Side-chain edits in a minibinder against a Thermoplasmata histidine phosphatase family protein

Target sequence: MSKNPAVLPVDEWPRKVVRHTITFVRHGQKNGPGFSADLTEKGRRDAYLAGERIRYPLDLVMASPSPRAISTAMAIREGNGSHAKLVIEEQLAEPGLGMYTDFSDAMRAFFLCIRSIIDENRAETIVAATHNYVVEYVAEVFRCRNAEPGLLEGITVNLEDFFQVCESL

Starting minibinder sequence: MDEKLKEILKEFKEELKKHNGKIKDPKIVRKYLDRIFDNSKNEKEFKEAVIELLKLRVPEKYAYFFAPFVVGAYL

Predicted structure:
């Protein structure tokens, strides 16, 4: 029986990354404001160390197109030592970014998009680097009491539960 | 709201008309969001302009709900 997921700090969630899980993580420390801001040296190192703590090889890393999210996913992959494919996905930046007129359709499309990427890559152990509100929303969907996630905080859910949410949205 | 931000929103409204109300390429929308970000004096003004941009596509209720996702990618 799996426990309820929680948004966890960077020294805790990597231990939750096991076979048949997906983790949504907020990017590391950024070097400035705006969409194009990238990671600081500390942000890269912290993401790398998070990857080292993941004991299972990653099959897939995903990222928002924001440079800091891409750099976070790449650093985690490097620290893990895996050769996971990197998929850059627009909806990890801004679900429903002007493409939908109905909120429920946008959120359903977000979850189905992530599932499609997982299925296409036959991935079993996934980390997706994203932004605070995406992590917060995933936490809300899985009924986790949560405050706004800090940098490199993440929520790990098992894939069975994730797929069930995709079907019920 | 600043006159530059109003001009950007007017241009976005025209862009939206060219796409029959549904812009499918998120890079087009991000172009306008980048301009709003660059021309906002502070976070409050940025948030307000983002909400106004979203109201051009969705009912006000949904604009307020979508706005944090959009703003969060910039802050």
């Amino acid at each position: 029986m799996s426990k309820n997921p929680a948004v966890l700090p960077v020294d805790e969630w990597p231990r939750k990354v096991v076979r048949h899980t997906i983790t949504f993580v907020r990017h590391g420390q950024k070097n400035g404001p705006g969409f194009s801001a990238d990671l600081t040296e500390k942000g890269r190192r912290d993401a790398y160390l998070a990857g080292e703590r993941i004991r299972y090889p990653l099959d897939l890393v995903m990222a928002s197109p924001s440079p800091r999210a891409i750099s976070t996913a790449m650093a985690i992959r490097e620290g893990n030592g895996s050769h996971a494919k990197l998929v850059i996905e627009e909806q990890l930046a801004e679900p429903g970014l002007g493409m939908y007129t109905d909120f429920s359709d946008a959120m359903r499309a977000f979850f189905l998009c992530i599932r499609s990427i997982i299925d296409e890559n036959r991935a079993e152990t996934i980390v997706a680097a994203t932004h605070n509100y995406v992590v917060e929303y995933v936490a809300e969907v899985f009924r986790c009491r949560n405050a706004e996630p800090g940098l490199l905080e993440g929520i790990t859910v098992n894939l069975e539960d994730f797929f069930q949410v995709c079907e019920s949205l | 709201m600043d006159e530059k931000l109003k001009e950007i929103l007017k241009e976005f409204k025209e862009e939206l008309k060219k796409h029959n109300g549904k812009i499918k390429d998120p890079k087009i929308v991000r172009k306008y969001l980048d301009r709003i970000f660059d021309n906002s004096k502070n976070e409050k003004e940025f948030k307000e302009a983002v909400i106004e941009l979203l109201k051009l596509r969705v009912p006000e209720k949904y604009a307020y709900f979508f706005a944090p996702f959009v703003v969060g990618a910039y802050l």

The site on the target, a histidine phosphatase family protein from Thermoplasmata, included a loop spanning E94 to D102, with the acidic E90 just before it and F103 and A106 just after. It also took in K30, P33 to F35, R68, and a stretch from H131 to Y137. The 75-residue binder faced it mainly with its second and fourth helices. All structures and outcomes here were computed, and none was confirmed by experiment. Each edit was made on the best design so far, called the working design.

The first design changed G to T at position 72, in the binder's fourth helix, and its predicted grip was far looser than before. The glycine had lain lightly against the target's R68, H131, N132 and Y133. With threonine, no reliable bound arrangement emerged. A branched side chain probably could not fit where the helix approached the target so closely, and the edit was dropped.

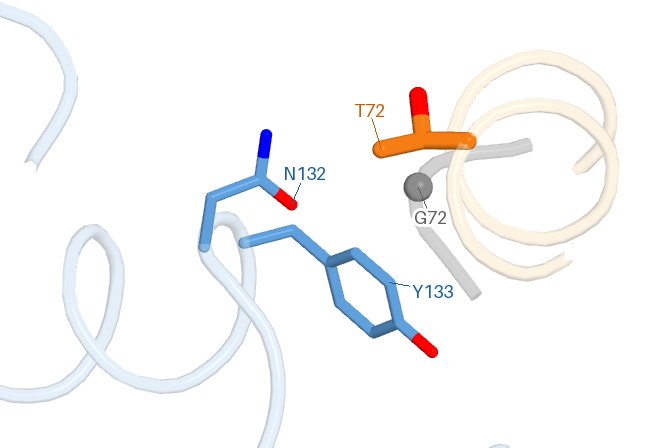
G to T at position 72 near the target's N132 and Y133, with the old side chain in gray, the new in orange and target residues in blue. These views use one predicted model apiece and draw its polar contacts as dashes; the description keeps to bonds found in a majority of the models.

With F changed to R at position 66, in the same helix, the binder was expected to hold the target more loosely than the working design did. The phenylalanine had packed against the target's F103 and A106, whereas arginine formed a salt bridge with E94. Despite new packing elsewhere on the target's M99 and T101, contacts with its L97, Y133 and V134 were lost. The charge pair apparently could not replace the nonpolar packing, so F66 stayed.

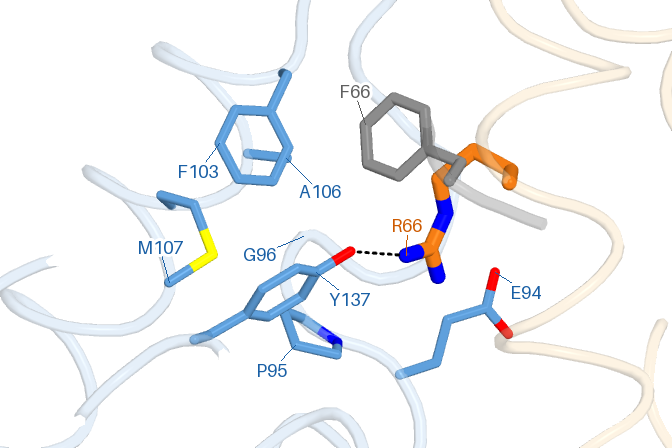
F to R at position 66, with target residues including E94, F103 and A106.

Changing F to I at neighbouring position 65 hurt predicted binding. Both side chains rested on the target's F103, so the contacts alone did not explain the loss. A flat aromatic ring may have covered that residue better than a smaller, branched side chain. F65 was retained.

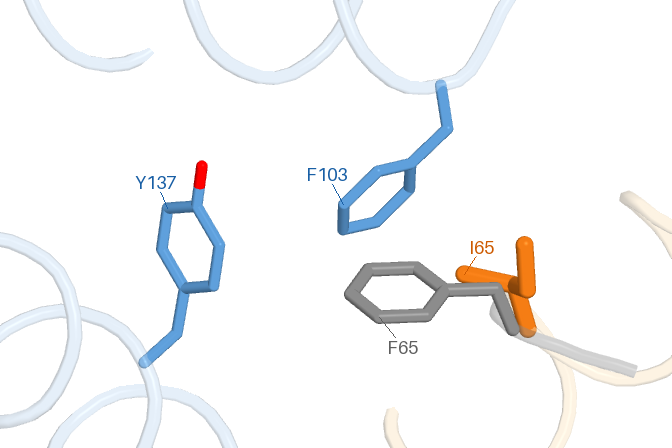
F to I at position 65, beside the target's F103 and Y137.

The variant with F changed to N at position 69 had a much weaker modelled hold on the target. From the fourth helix, the phenylalanine had reached into a hydrophobic patch formed by the target's P95, Y133, V134 and Y137. The asparagine variant could not be placed with confidence, suggesting that a small polar amide was a poor substitute for an anchoring ring. The edit was discarded.

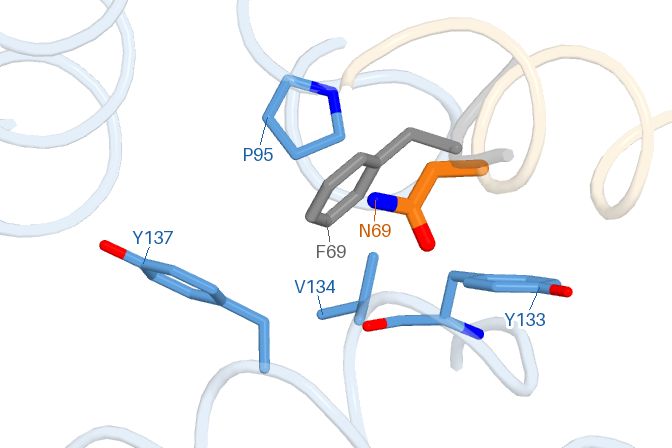
F to N at position 69, laid onto the earlier design's pose, with the target's P95, Y133, V134 and Y137.

Once K was changed to F at position 47, in the third helix, the binder was predicted to grip more tightly. Neither residue made steady contact with the target. Elsewhere, the binder's K27 gained a salt bridge to the target's E90, and its Y62 a hydrogen bond to D102. The effect was presumably indirect, perhaps through the packing of the binder's own helices. This became the working design.

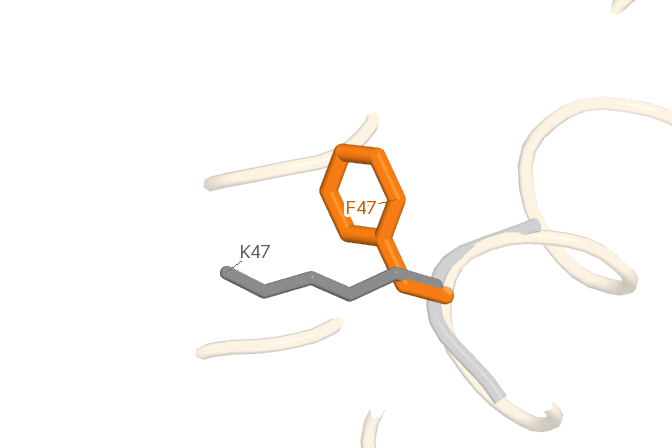
K to F at position 47, with no target residue close enough to draw.

Replacing S with T at position 40, in the loop after the second helix, helped computed binding. This position also had no lasting contact with the target, before or after, although the binder's Y74 gained a backbone hydrogen bond to the target's K30. How the added methyl group helped was unclear. The edit was carried forward.

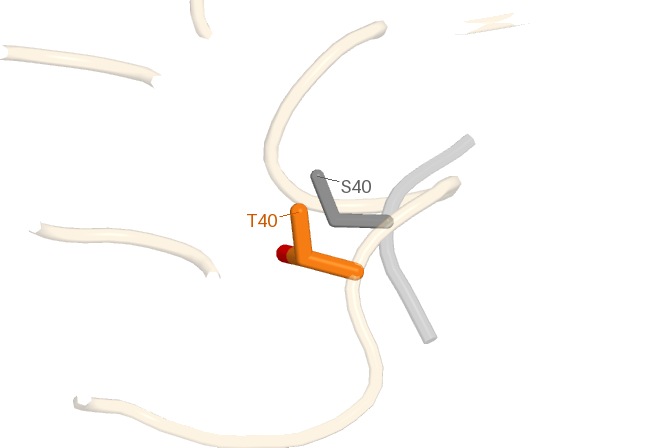
S to T at position 40, with no target residue near enough to show.

The next design changed P to K at position 68, in the fourth helix, and its predicted grip was tighter than before. Proline had packed against the target's Y133. Lysine preserved that contact and added a salt bridge to E136, a plausible fit for a long hydrocarbon stem ending in a positive charge. Removing proline may also have favored the helix. The binder's R57 gained contacts with the target's M99 and Y100, while Y74 lost its recent hydrogen bond. K68 joined F47 and T40 in the working design.

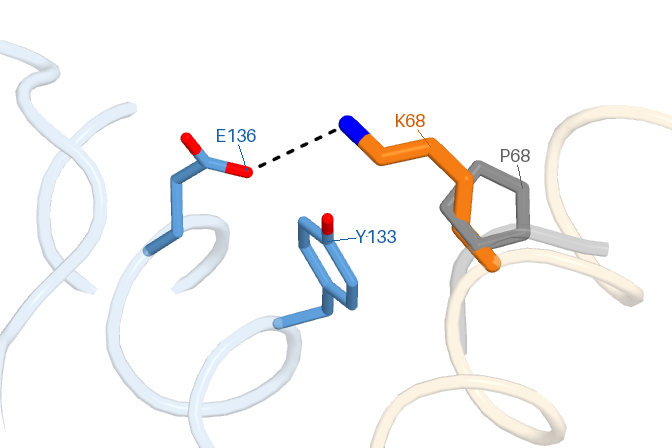
P to K at position 68, with the target's Y133 and E136.

With V changed to K at position 70, two residues along, the binder was expected to hold about as tightly as the working design. Valine had only grazed the target's E94 and L97. Lysine formed a salt bridge with E94, but the binder's R30 lost its own, so one partner seemed simply to replace another. New packing on the target's T101 and D102 came with lost contacts at L97 and G98. The edit was not kept.

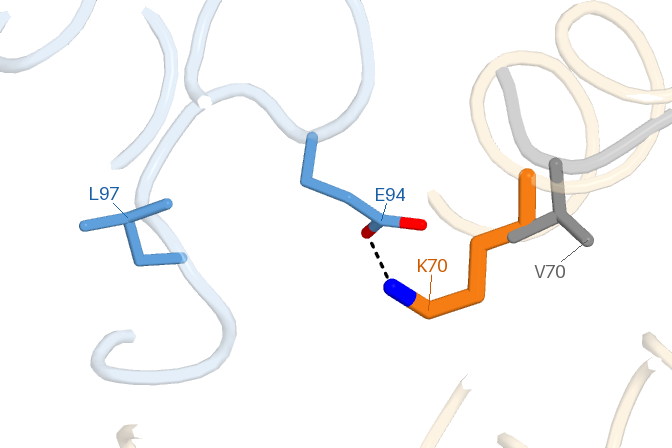
V to K at position 70, near the target's E94 and L97.

Exchanging E for K at position 60, early in the fourth helix, neither helped nor hurt predicted binding. Neither side chain engaged the target steadily, and only the packing of the binder's R57 on the target's T101 was lost. The charge probably mattered little without a partner, and E60 remained.

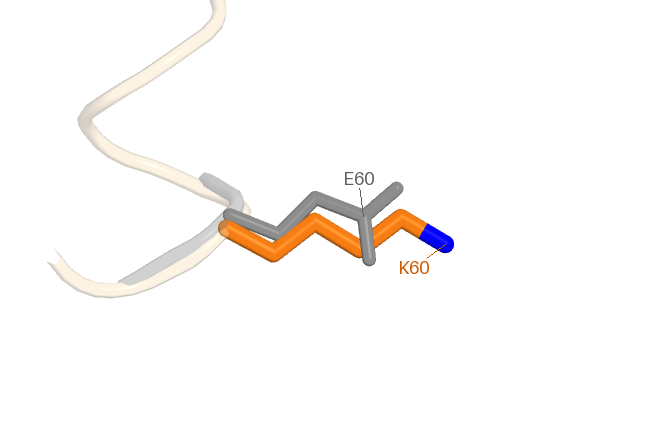
E to K at position 60, with no target residue within drawing range.

The variant with V changed to I at position 29, in the second helix, had a modelled grip no tighter or looser than before. Both residues packed against the target's L97, which appeared to accept either branched nonpolar side chain. The binder's R57 lost packing on the target's M99 and Y100, and the working design was unchanged.

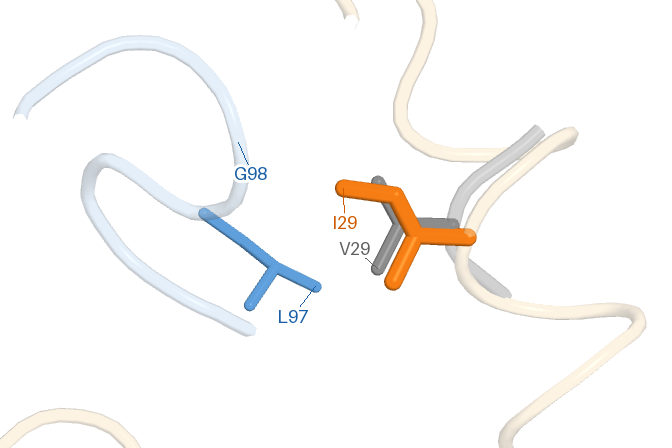
V to I at position 29, beside the target's L97 and G98.

When F was changed to K at position 66, the binder was predicted to hold far more loosely than the working design. Like arginine earlier, lysine paired with the target's E94 and gave up the ring's packing, here on G96, F103 and A106. Packing on the target's T101 increased, but contacts with its E90, L97 and G98 were lost. Both substitutions pointed to a need for nonpolar bulk at this position, and F66 again stayed.

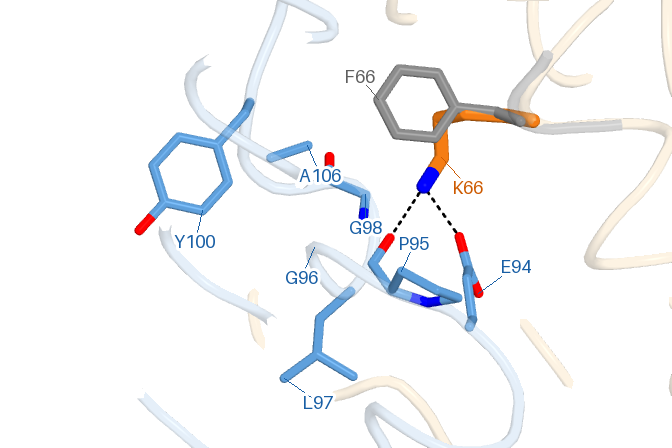
F to K at position 66, with target residues including E94, G96 and A106.

Substituting I with E at position 23, in the loop before the second helix, hurt computed binding. The isoleucine's backbone had been hydrogen-bonded to that of the target's G98, whereas glutamate only brushed G98 and M99. The binder's K24 took over the backbone bond, but K27 lost its salt bridge to the target's E90, and R57 its contacts with M99. The edit may have shifted the binder's loop, and it was set aside.

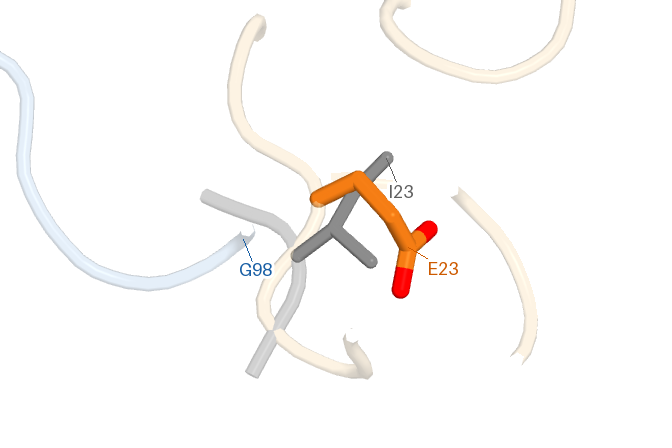
I to E at position 23, next to the target's G98.

Changing R to H at position 30, in the second helix, left the predicted grip about the same. Arginine had packed on the target's F35 and formed salt bridges with E90 and E94. Histidine kept the F35 contact, and both packed against and hydrogen-bonded to E94, which apparently compensated for the lost bridges. R30 was retained.

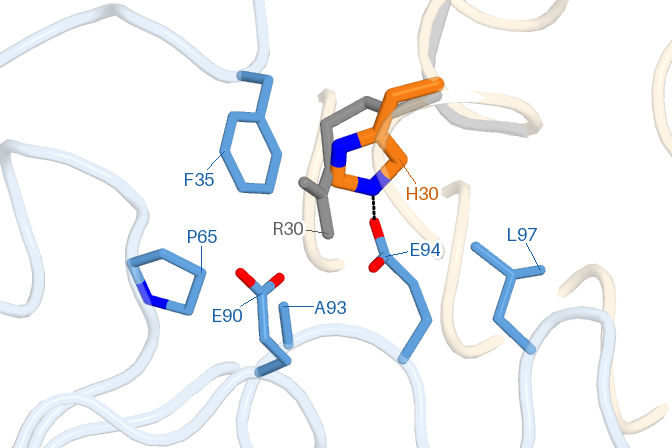
R to H at position 30, with target residues including F35, E90 and E94.

Once R was changed to E at the same position, the binder was expected to grip far more loosely. Glutamate placed a negative charge near the target's E90 and E94, where arginine had paired with both, and other contacts with E90, G98 and M99 disappeared. Since histidine had been tolerated, repulsion was a likelier cause than the loss of salt bridges alone. The edit was dropped.

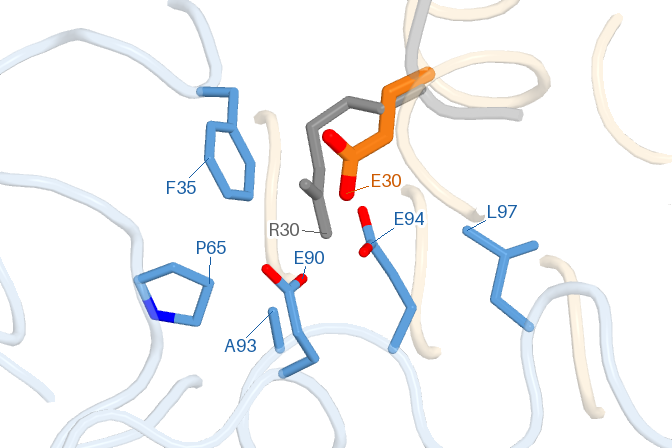
R to E at position 30, with target residues including F35, E90 and E94.

Replacing L with A at position 75, the binder's C-terminus, made no clear difference to predicted binding. The backbone hydrogen bond to the target's K30 persisted, and another formed with its R68. Because these involved the binder's main chain, the leucine side chain seemed dispensable. The edit was not adopted.

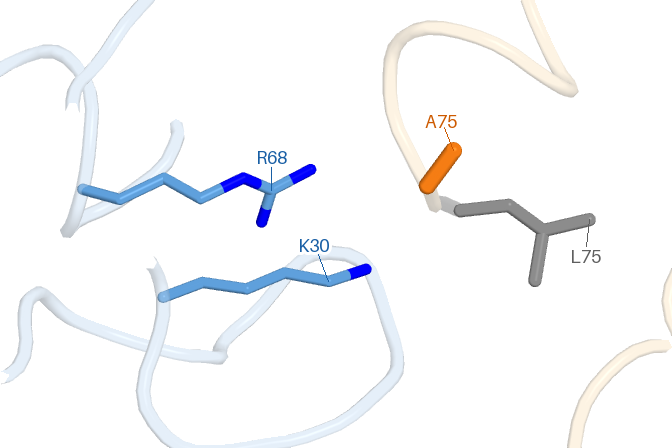
L to A at position 75, with the target's K30 and R68.

The best design overall therefore carried S to T at position 40, K to F at position 47 and P to K at position 68. Its interface was modelled with confidence, and its predicted binding was far better than that of the starting design.

Final minibinder sequence: MDEKLKEILKEFKEELKKHNGKIKDPKIVRKYLDRIFDNTKNEKEFFEAVIELLKLRVPEKYAYFFAKFVVGAYL

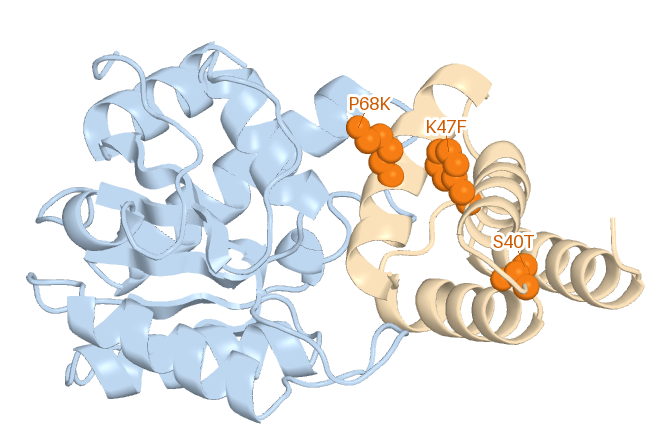
The final complex, with the target in pale blue, the binder in pale orange and the side chains that differ from the start as orange spheres.

The predictions favored an aromatic core on the binder's fourth helix, with F65 and F66 against the target's F103 and F69 in the patch around P95, Y133, V134 and Y137. They also favored glycine at position 72, where the helix ran close to the target, and lysine at position 68, across the target's Y133 and towards E136. On the second helix, position 29 accepted valine or isoleucine against the target's L97, and position 30 accepted arginine or histidine beside E90 and E94. The binder's I23 and R57 held the target's loop around G98, while T40 and F47 appeared to help from outside the interface. The predictions disfavored an acid at position 23 or 30, a branched side chain at 65 or 72, a small polar residue at 69, and trading the ring at 66 for a positive charge. A new salt bridge accompanied a predicted gain only when the existing nonpolar packing survived.